# Reading the interface of a minibinder for a hydrogenase formation protein

The target is a Ni/Fe hydrogenase expression/formation protein from Campylobacterota, or possibly one domain of it.

Target sequence: MKKNIIVGVGNMLFKDEGIGIYASEYIRQNYEFDDENLEIIDGGTLGFKLMAYFQEYDNVIILDTVSIEDTAGSIYRLPSEVLLGLGNYRKTAHEVEIVEMLEIVSVLDSHANVTIMGIIPEDIISVEIGLTKKMEEKFEEYILNIIKEIESLGIKSKKINNIAIKDIVKNIIGSYNGEHLNRIPNEEDFTHAINI

The starting design is a 90-residue minibinder with three helices.

Starting sequence: GIDRQIRYIDENIAELEAETEALENSEENGAEDLWERVEQLLFMIIMLRPHADPEQKAILKELSARLHVVGKRVQDLKLAEIRRFNRRLQ

Computed backbone of the complex, before any changes:
Amino acid sequence: MKKNIIVGVGNMLFKDEGIGIYASEYIRQNYEFDDENLEIIDGGTLGFKLMAYFQEYDNVIILDTVSIEDTAGSIYRLPSEVLLGLGNYRKTAHEVEIVEMLEIVSVLDSHANVTIMGIIPEDIISVEIGLTKKMEEKFEEYILNIIKEIESLGIKSKKINNIAIKDIVKNIIGSYNGEHLNRIPNEEDFTHAINI
Amino acid sequence: GIDRQIRYIDENIAELEAETEALENSEENGAEDLWERVEQLLFMIIMLRPHADPEQKAILKELSARLHVVGKRVQDLKLAEIRRFNRRLQ
């Protein structure tokens, strides 16, 4: 029985860089799958935990922005062998980490099939939660391509809800708020800044 | 208003810059903890921005740019930790 994982990757604090996180959550809330072994997670900004996924799972699908030279909103399917073969083009920090982890895993006797379902961002510089208009317009197409990739593993999908991207973003902000506000010395001042 | 929170962020960015420099000058791990602090400060900036006057918004923009720079340095440290691990496996 194959173990499959979908890992949303990125930092929602940098505009379009959050799209992988939003996609993983959108799929979790709006789709069901006929595979008990499929996991869909928020992977955050990666780190060594990505290596554990490569070692534990048979198929790893990473949802992230990619830095390939093309029009913002272009969608790519990048199997690990293609990603490793792209040479010295400029890569995001996430892409570089993924490549380094793939190299480590190949030394450590791992055999996971790793694919990036990538999209070219418009803005990953601005410190702001939410997507650019271009990425919002491309979001549904990105989701459908990810669903197609999941189905290529022999998994049937069923759309069970239609929760909008804006509600996904709002819910993630609410969860993020709870995790980080308790480290601020004056919670009253921070709460005041949020809602007053 | 929010001047105290802005000073808090400014001071914490300065501390973060110093800790990042210290880590850059060592072979130690620890970039993940620094990154969590980068994220906390970025989140504070985002949440404060709607309540800031134009002068305060300009300050927050400068702080976010500074935090972005140190954030890139922390990301480089994360990669360096991965590469050191890779070399030790060889």

The site spans loops and helices of the target. The loops present hydrophobic L13, F14, V127 and I129 alongside polar N11, while the helices mix hydrophobic F48 and I104 with acidic E97, E100 and E103. The target's C-terminal stretch, from about Y176 onward, completes the surface.

All structures and binding effects here are computed, and only experiments could confirm them.

## L42S

Problem: How does the binder fare when a leucine in helix 2 becomes a small, polar serine?

Solution: It ranks worse than the starting design, which is kept. Binder L42 rests against target L13, F14 and V127, whereas the serine mutant cannot be placed on the target with confidence. Serine probably lacks the bulk and nonpolar surface to cover this hydrophobic patch.

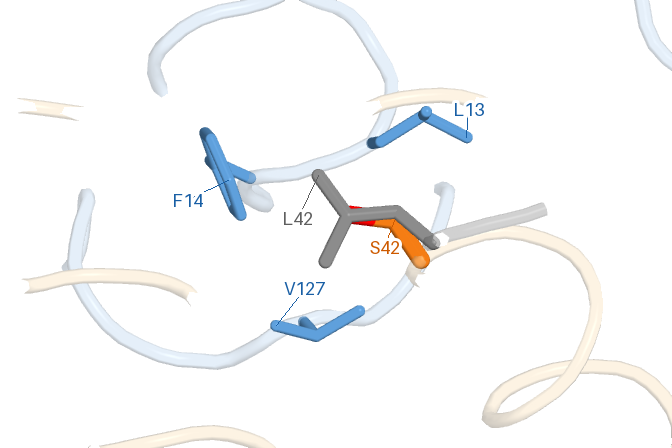
L42S is shown with the old side chain in gray, the new one in orange, and target L13, F14 and V127 in blue. Throughout, dashed lines are the polar contacts of just the one model drawn; some don't hold up in repeat predictions, and the text doesn't count them.

## L79F and R83K

Problem: In helix 3, what follows when leucine becomes phenylalanine and a nearby arginine becomes lysine?

Solution: Predicted affinity decreases, so the starting design stays. Binder L79 touches target V96 and E100, and binder R83 forms a salt bridge with that same glutamate. The mutant has no reliable modelled pose. The ring may crowd the surface, or lysine may pair less well with the acid, but the two effects cannot be separated.

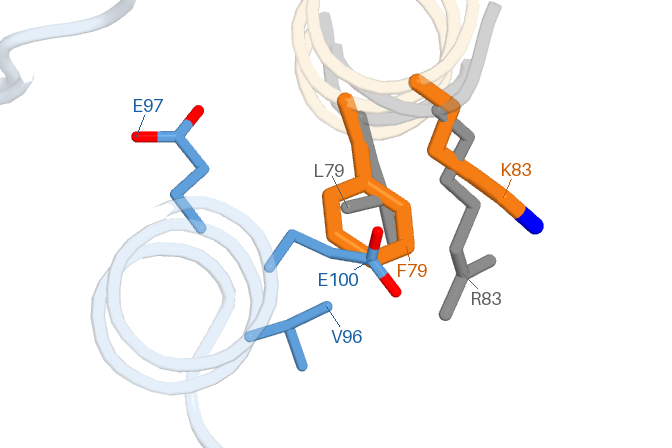
L79F and R83K appear with target V96, E97 and E100.

## R49V

Problem: What is the effect of exchanging a long, charged arginine in helix 2 for valine?

Solution: The replacement is predicted to be damaging and is dropped. Binder R49 donates a hydrogen bond to the backbone of target V127, which a valine side chain cannot do. Losing that link may be why the mutant's placement becomes uncertain.

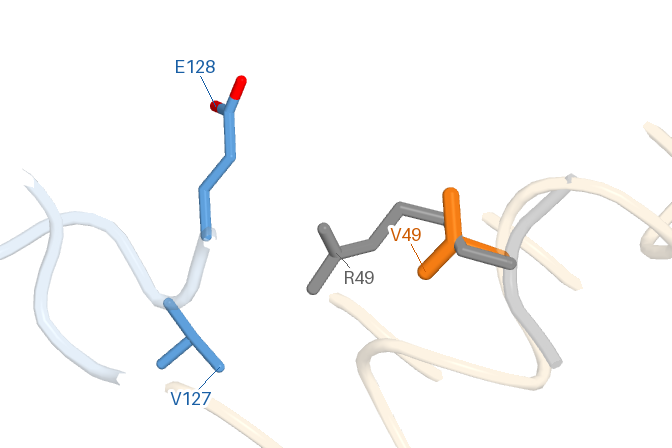
R49V is drawn beside target V127 and E128.

## E81K

Problem: How does a negative-to-positive charge reversal at position 81 of helix 3 rank?

Solution: It ranks about level with the starting design and is not adopted. Binder E81 only grazes target F48, and the lysine finds no lasting partner. A few packing contacts change elsewhere, but this position seems too peripheral for its charge to matter.

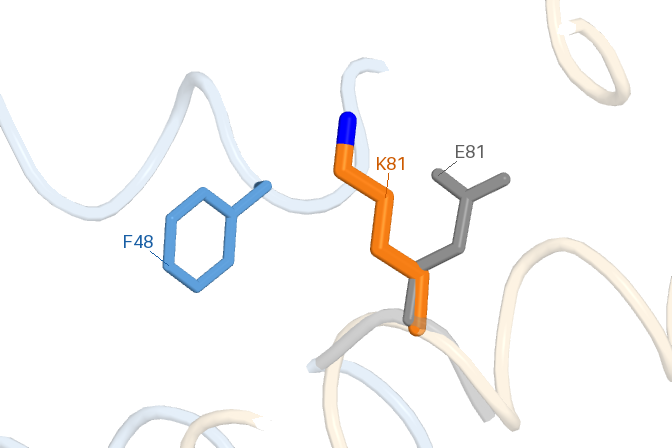
E81K is shown with target F48.

## F43Y

Problem: What happens when a phenylalanine in helix 2 gains a hydroxyl group?

Solution: The change is predicted to be tolerated, and the starting design remains. Binder F43 lies against target L13, I129, Y176 and N177. With tyrosine the pose shifts, and the ring keeps target Y176 while trading the others for F190 and I194. The binder's N-terminal region also gains contacts with target I184, P185 and E187, so gains may offset losses.

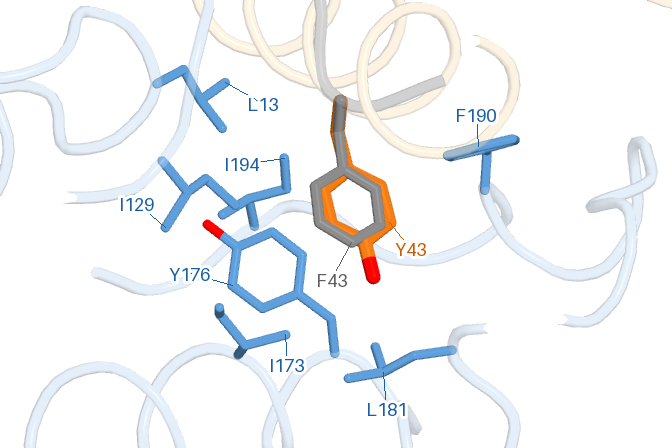
F43Y appears among target L13, I129, I173, Y176, L181, F190 and I194.

## Q75E

Problem: In helix 3, what comes of turning a neutral amide into an acid of similar size?

Solution: Predicted affinity is essentially unchanged, and glutamine stays. Both side chains lie against target A93, which suggests that this contact depends more on shape than on charge.

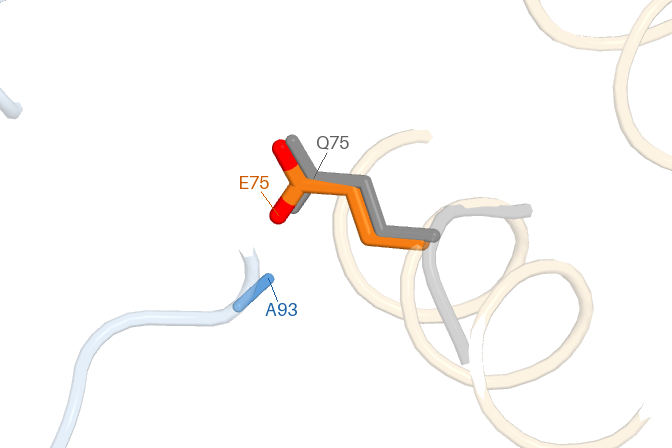
Q75E is drawn next to target A93.

## E39N

Problem: How does the binder respond when a glutamate in helix 2 becomes a shorter, neutral asparagine?

Solution: This mutant is predicted to bind better and becomes the best design so far. Like the glutamate, binder N39 hydrogen-bonds to target N11 and touches L13, and its backbone adds a hydrogen bond to target Y176. A plausible reading is that the amide keeps the polar link without the cost of holding a charge beside a hydrophobic patch.

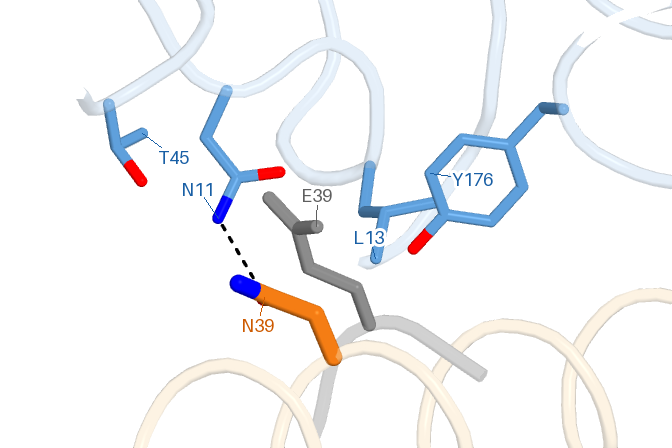
E39N is shown with target N11, L13, T45 and Y176.

## L48V

Problem: With N39 in the binder, what does shortening a helix 2 leucine to valine do?

Solution: The ranking hardly moves, and leucine is retained. Neither side chain holds a steady contact with the target. The bond from binder N39 to target Y176 disappears without evident cost, hinting that it is not the main benefit of asparagine.

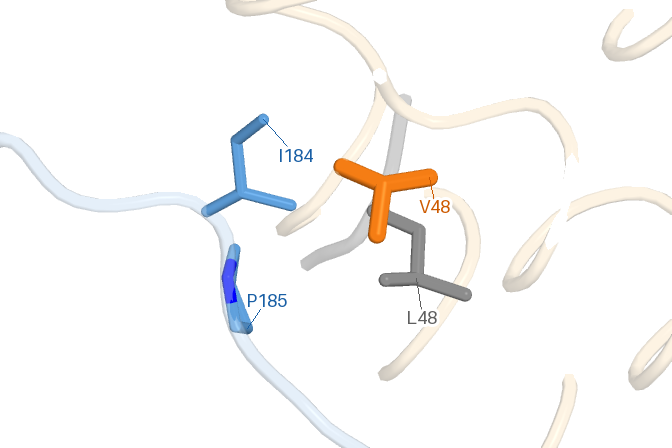
L48V appears with target I184 and P185.

## L89F

Problem: Near the end of helix 3, how does phenylalanine compare with leucine?

Solution: The mutant ranks worse than the best design so far and is set aside. Binder L89 touches target I104 and L108, and the ring keeps both while adding V107. The bond to target Y176 is lost, but that also happens harmlessly with L48V. The contacts therefore do not explain this result.

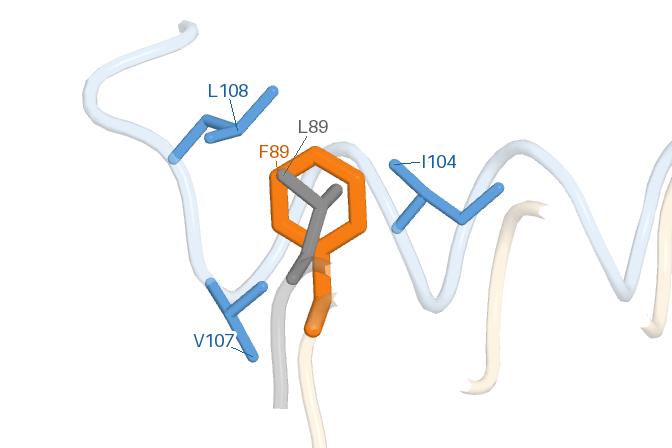
L89F is drawn with target I104, V107 and L108.

## N86K

Problem: What follows when an asparagine in helix 3 becomes a longer, positively charged lysine?

Solution: Predicted affinity increases, and N86K is carried forward with E39N. Binder N86 touches only target I104. Lysine preserves that contact and forms salt bridges with target E100 and E103. It appears to suit this mixed surface, laying its hydrocarbon stem along the isoleucine while its charged tip reaches the acids.

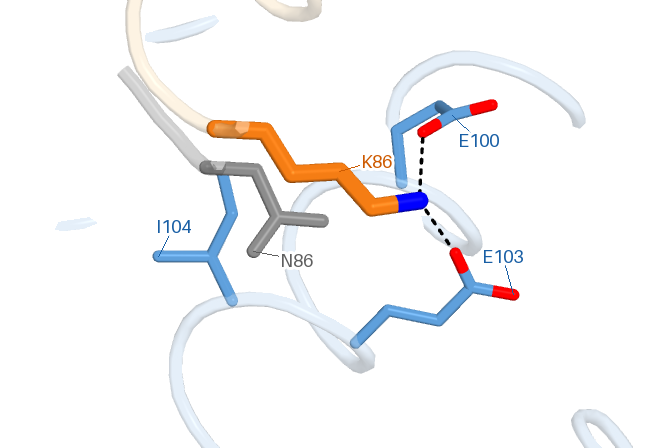
N86K is shown beside target E100, E103 and I104.

## R83K and F85L

Problem: How does helix 3 fare with lysine in place of arginine and leucine in place of phenylalanine?

Solution: Together they are predicted to be damaging, and neither is kept. Binder K83 still touches target E100 but lacks the arginine's salt bridge. Binder L85 keeps the ring's partners, target F48 and I104, and adds M51. The missing salt bridge is a reasonable suspect, although R83K is not tested alone and the loss of the aromatic ring may also matter.

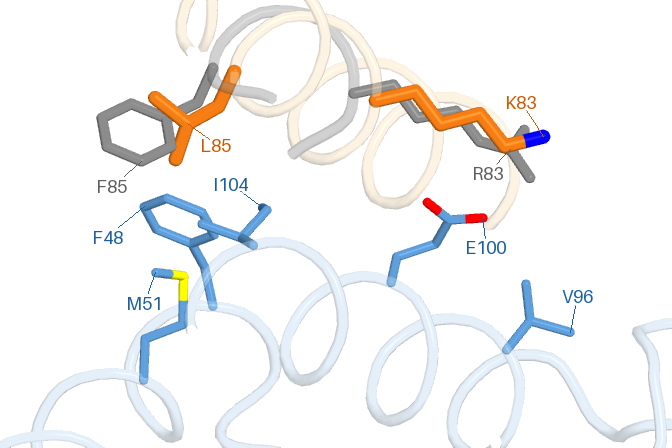
R83K and F85L appear with target F48, M51, V96, E100 and I104.

## N39T

Problem: Back in helix 2, what happens when asparagine gives way to threonine, another small polar residue?

Solution: The mutant ranks far worse, so asparagine stays. Threonine still touches target L13 but loses the hydrogen bond to target N11, and binder R49 loses its bond to the backbone of target V127. Glutamate and asparagine both reach target N11, so being neutral is apparently not enough: the side chain probably needs the length and geometry to make that bond.

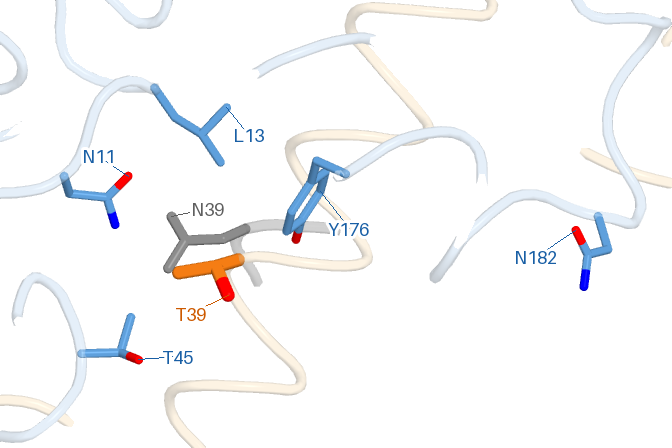
N39T is drawn among target N11, L13, T45, Y176 and N182.

## H68K

Problem: What is the effect of replacing a histidine in helix 3 with a flexible lysine?

Solution: The mutant is predicted to bind far better and becomes the best design so far. Binder H68 merely brushes target F14. Lysine lies along target F14 and V127 and hydrogen-bonds to the backbone of I125. Its reach likely lets the stem cover hydrophobic surface while the amine meets a backbone carbonyl, with no acidic partner required.

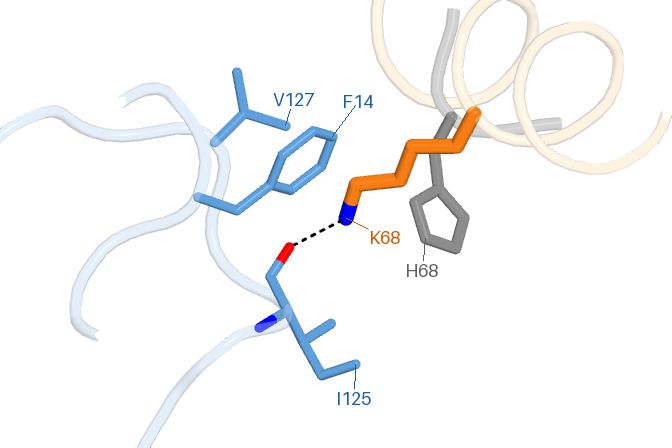
H68K is shown with target F14, I125 and V127.

## W35Q and G71H

Problem: What results when tryptophan becomes glutamine in helix 2 and glycine becomes histidine in helix 3?

Solution: The pair is predicted to be advantageous, and both replacements are carried forward. Binder W35 hydrogen-bonds to target T45, whereas glutamine only skims T45 and N11. Binder G71 has no steady contact, but histidine settles against target F14. Elsewhere, binder E32 gains a salt bridge with target K49. The added packing may help, as may removing a flexible glycine from a helix, but neither replacement can be credited alone.

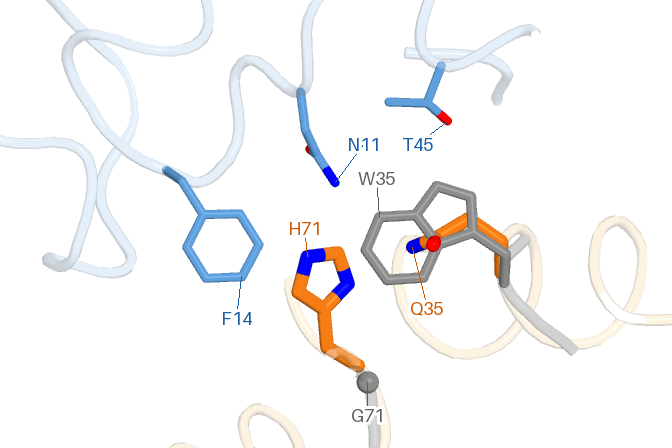
W35Q and G71H appear with target N11, F14 and T45.

## E36L and M44I

Problem: Within helix 2, what comes of changing glutamate to leucine and methionine to isoleucine?

Solution: Predicted affinity stays about the same, and the pair is not adopted. Binder position 36 has no steady target partner in either form. The pose shifts, and binder position 44 moves from target F190 to I184, perhaps exchanging one hydrophobic contact for a comparable one.

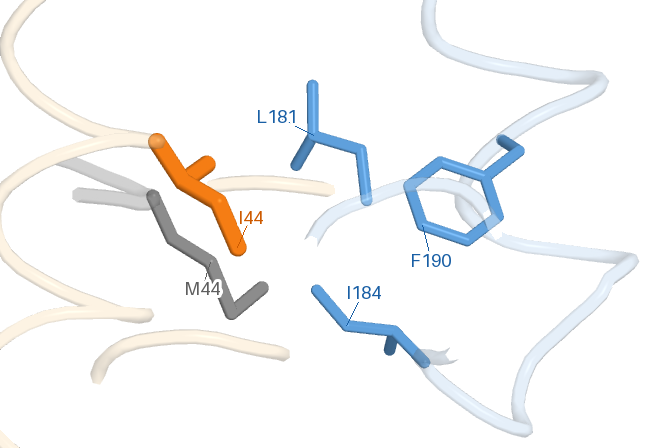
M44I is drawn with target L181, I184 and F190.

## E32S

Problem: How does the design rank when glutamate 32 of helix 2 shrinks to serine?

Solution: It ranks alongside the best design so far, which is retained. Binder E32 lies against target K49 and forms a salt bridge with it, while serine makes no lasting contact. The ion pair may be worth little, as is common near solvent, or rearranged packing on the target's C-terminal stretch may compensate.

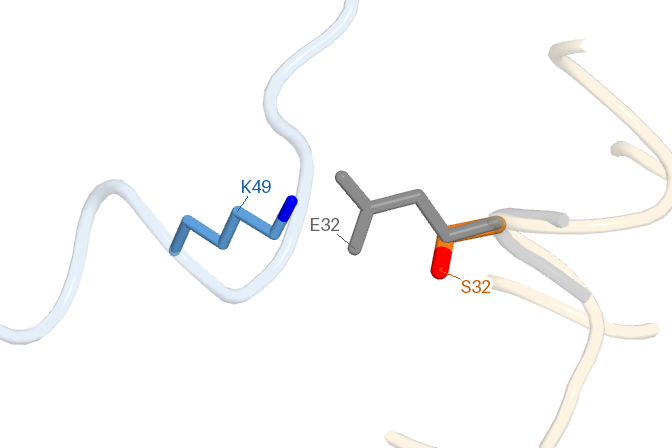
E32S is shown next to target K49.

## K78A

Problem: What happens when a lysine in helix 3 is cut back to alanine?

Solution: The replacement is predicted to be tolerated, though it is not carried forward. Binder K78 hydrogen-bonds to the backbone of target T45 and rests on E97, while alanine scarcely reaches E97. The pose shifts, with contacts gained and lost along the target's C-terminal stretch. These changes do not clearly explain why the hydrogen bond is dispensable.

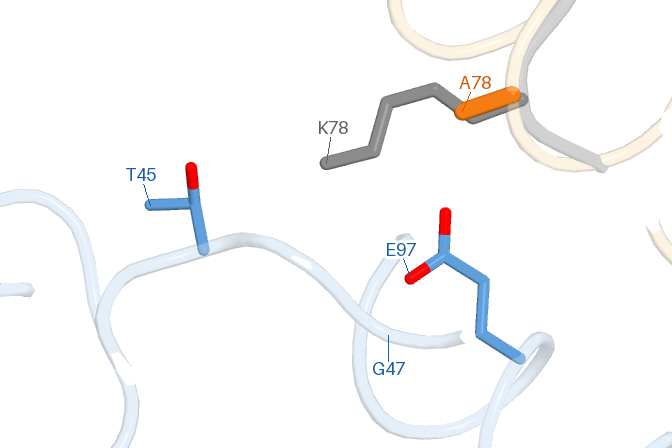
K78A appears with target T45, G47 and E97.

## L48V in a different background

Problem: Now that the binder also carries Q35, K68, H71 and K86, how does valine fare at position 48 of helix 2?

Solution: The mutant is predicted to bind about equally well, and leucine stays. Binder L48 now touches target P185, whereas valine meets target F190 in a shifted pose. Similar outcomes in both backgrounds suggest that either aliphatic side chain will serve.

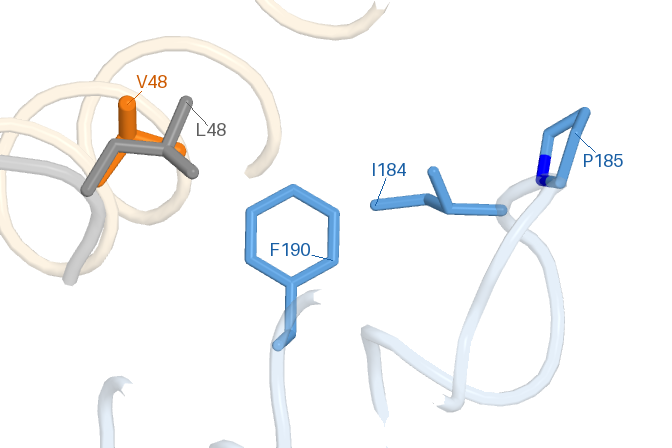
L48V is drawn beside target I184, P185 and F190.

## The best design overall

The best design carries W35Q, E39N, H68K, G71H and N86K. It ranks far better than the starting design, and its interface is predicted with confidence.

Final sequence: GIDRQIRYIDENIAELEAETEALENSEENGAEDLQERVNQLLFMIIMLRPHADPEQKAILKELSARLKVVHKRVQDLKLAEIRRFKRRLQ

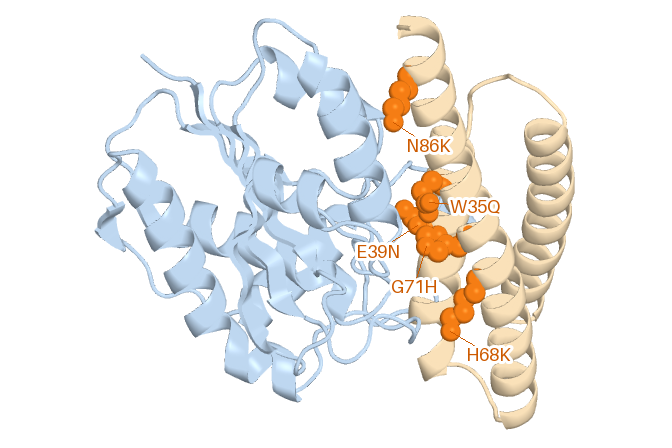
The whole final complex shows the target in pale blue and the binder in pale orange, with side chains that differ from the start as orange spheres.

## What this target wants from a binder

On binder helix 2, the predictions favor hydrophobic residues at 42, 43 and 46, covering target L13, F14, V127 and I129. Position 43 accepts phenylalanine or tyrosine. Around this core, they favor asparagine at 39 to hydrogen-bond with target N11 and arginine at 49 to reach the backbone of target V127.

On helix 3, they favor long, positive side chains that combine packing with a polar link: lysine at 68 for the backbone of target I125, and lysine at 86 for target E100 and E103. Binder R83 also pairs with target E100, while binder L79, I82 and F85 cover the neighboring helical surface. Binder Q35 and H71 are supported only as a pair.

Binder positions 32, 36, 44, 48, 75, 78 and 81 tolerate the replacements tried. The predictions argue against serine at 42, valine at 49, phenylalanine at 89, R83K combined with either L79F or F85L, and especially threonine at 39.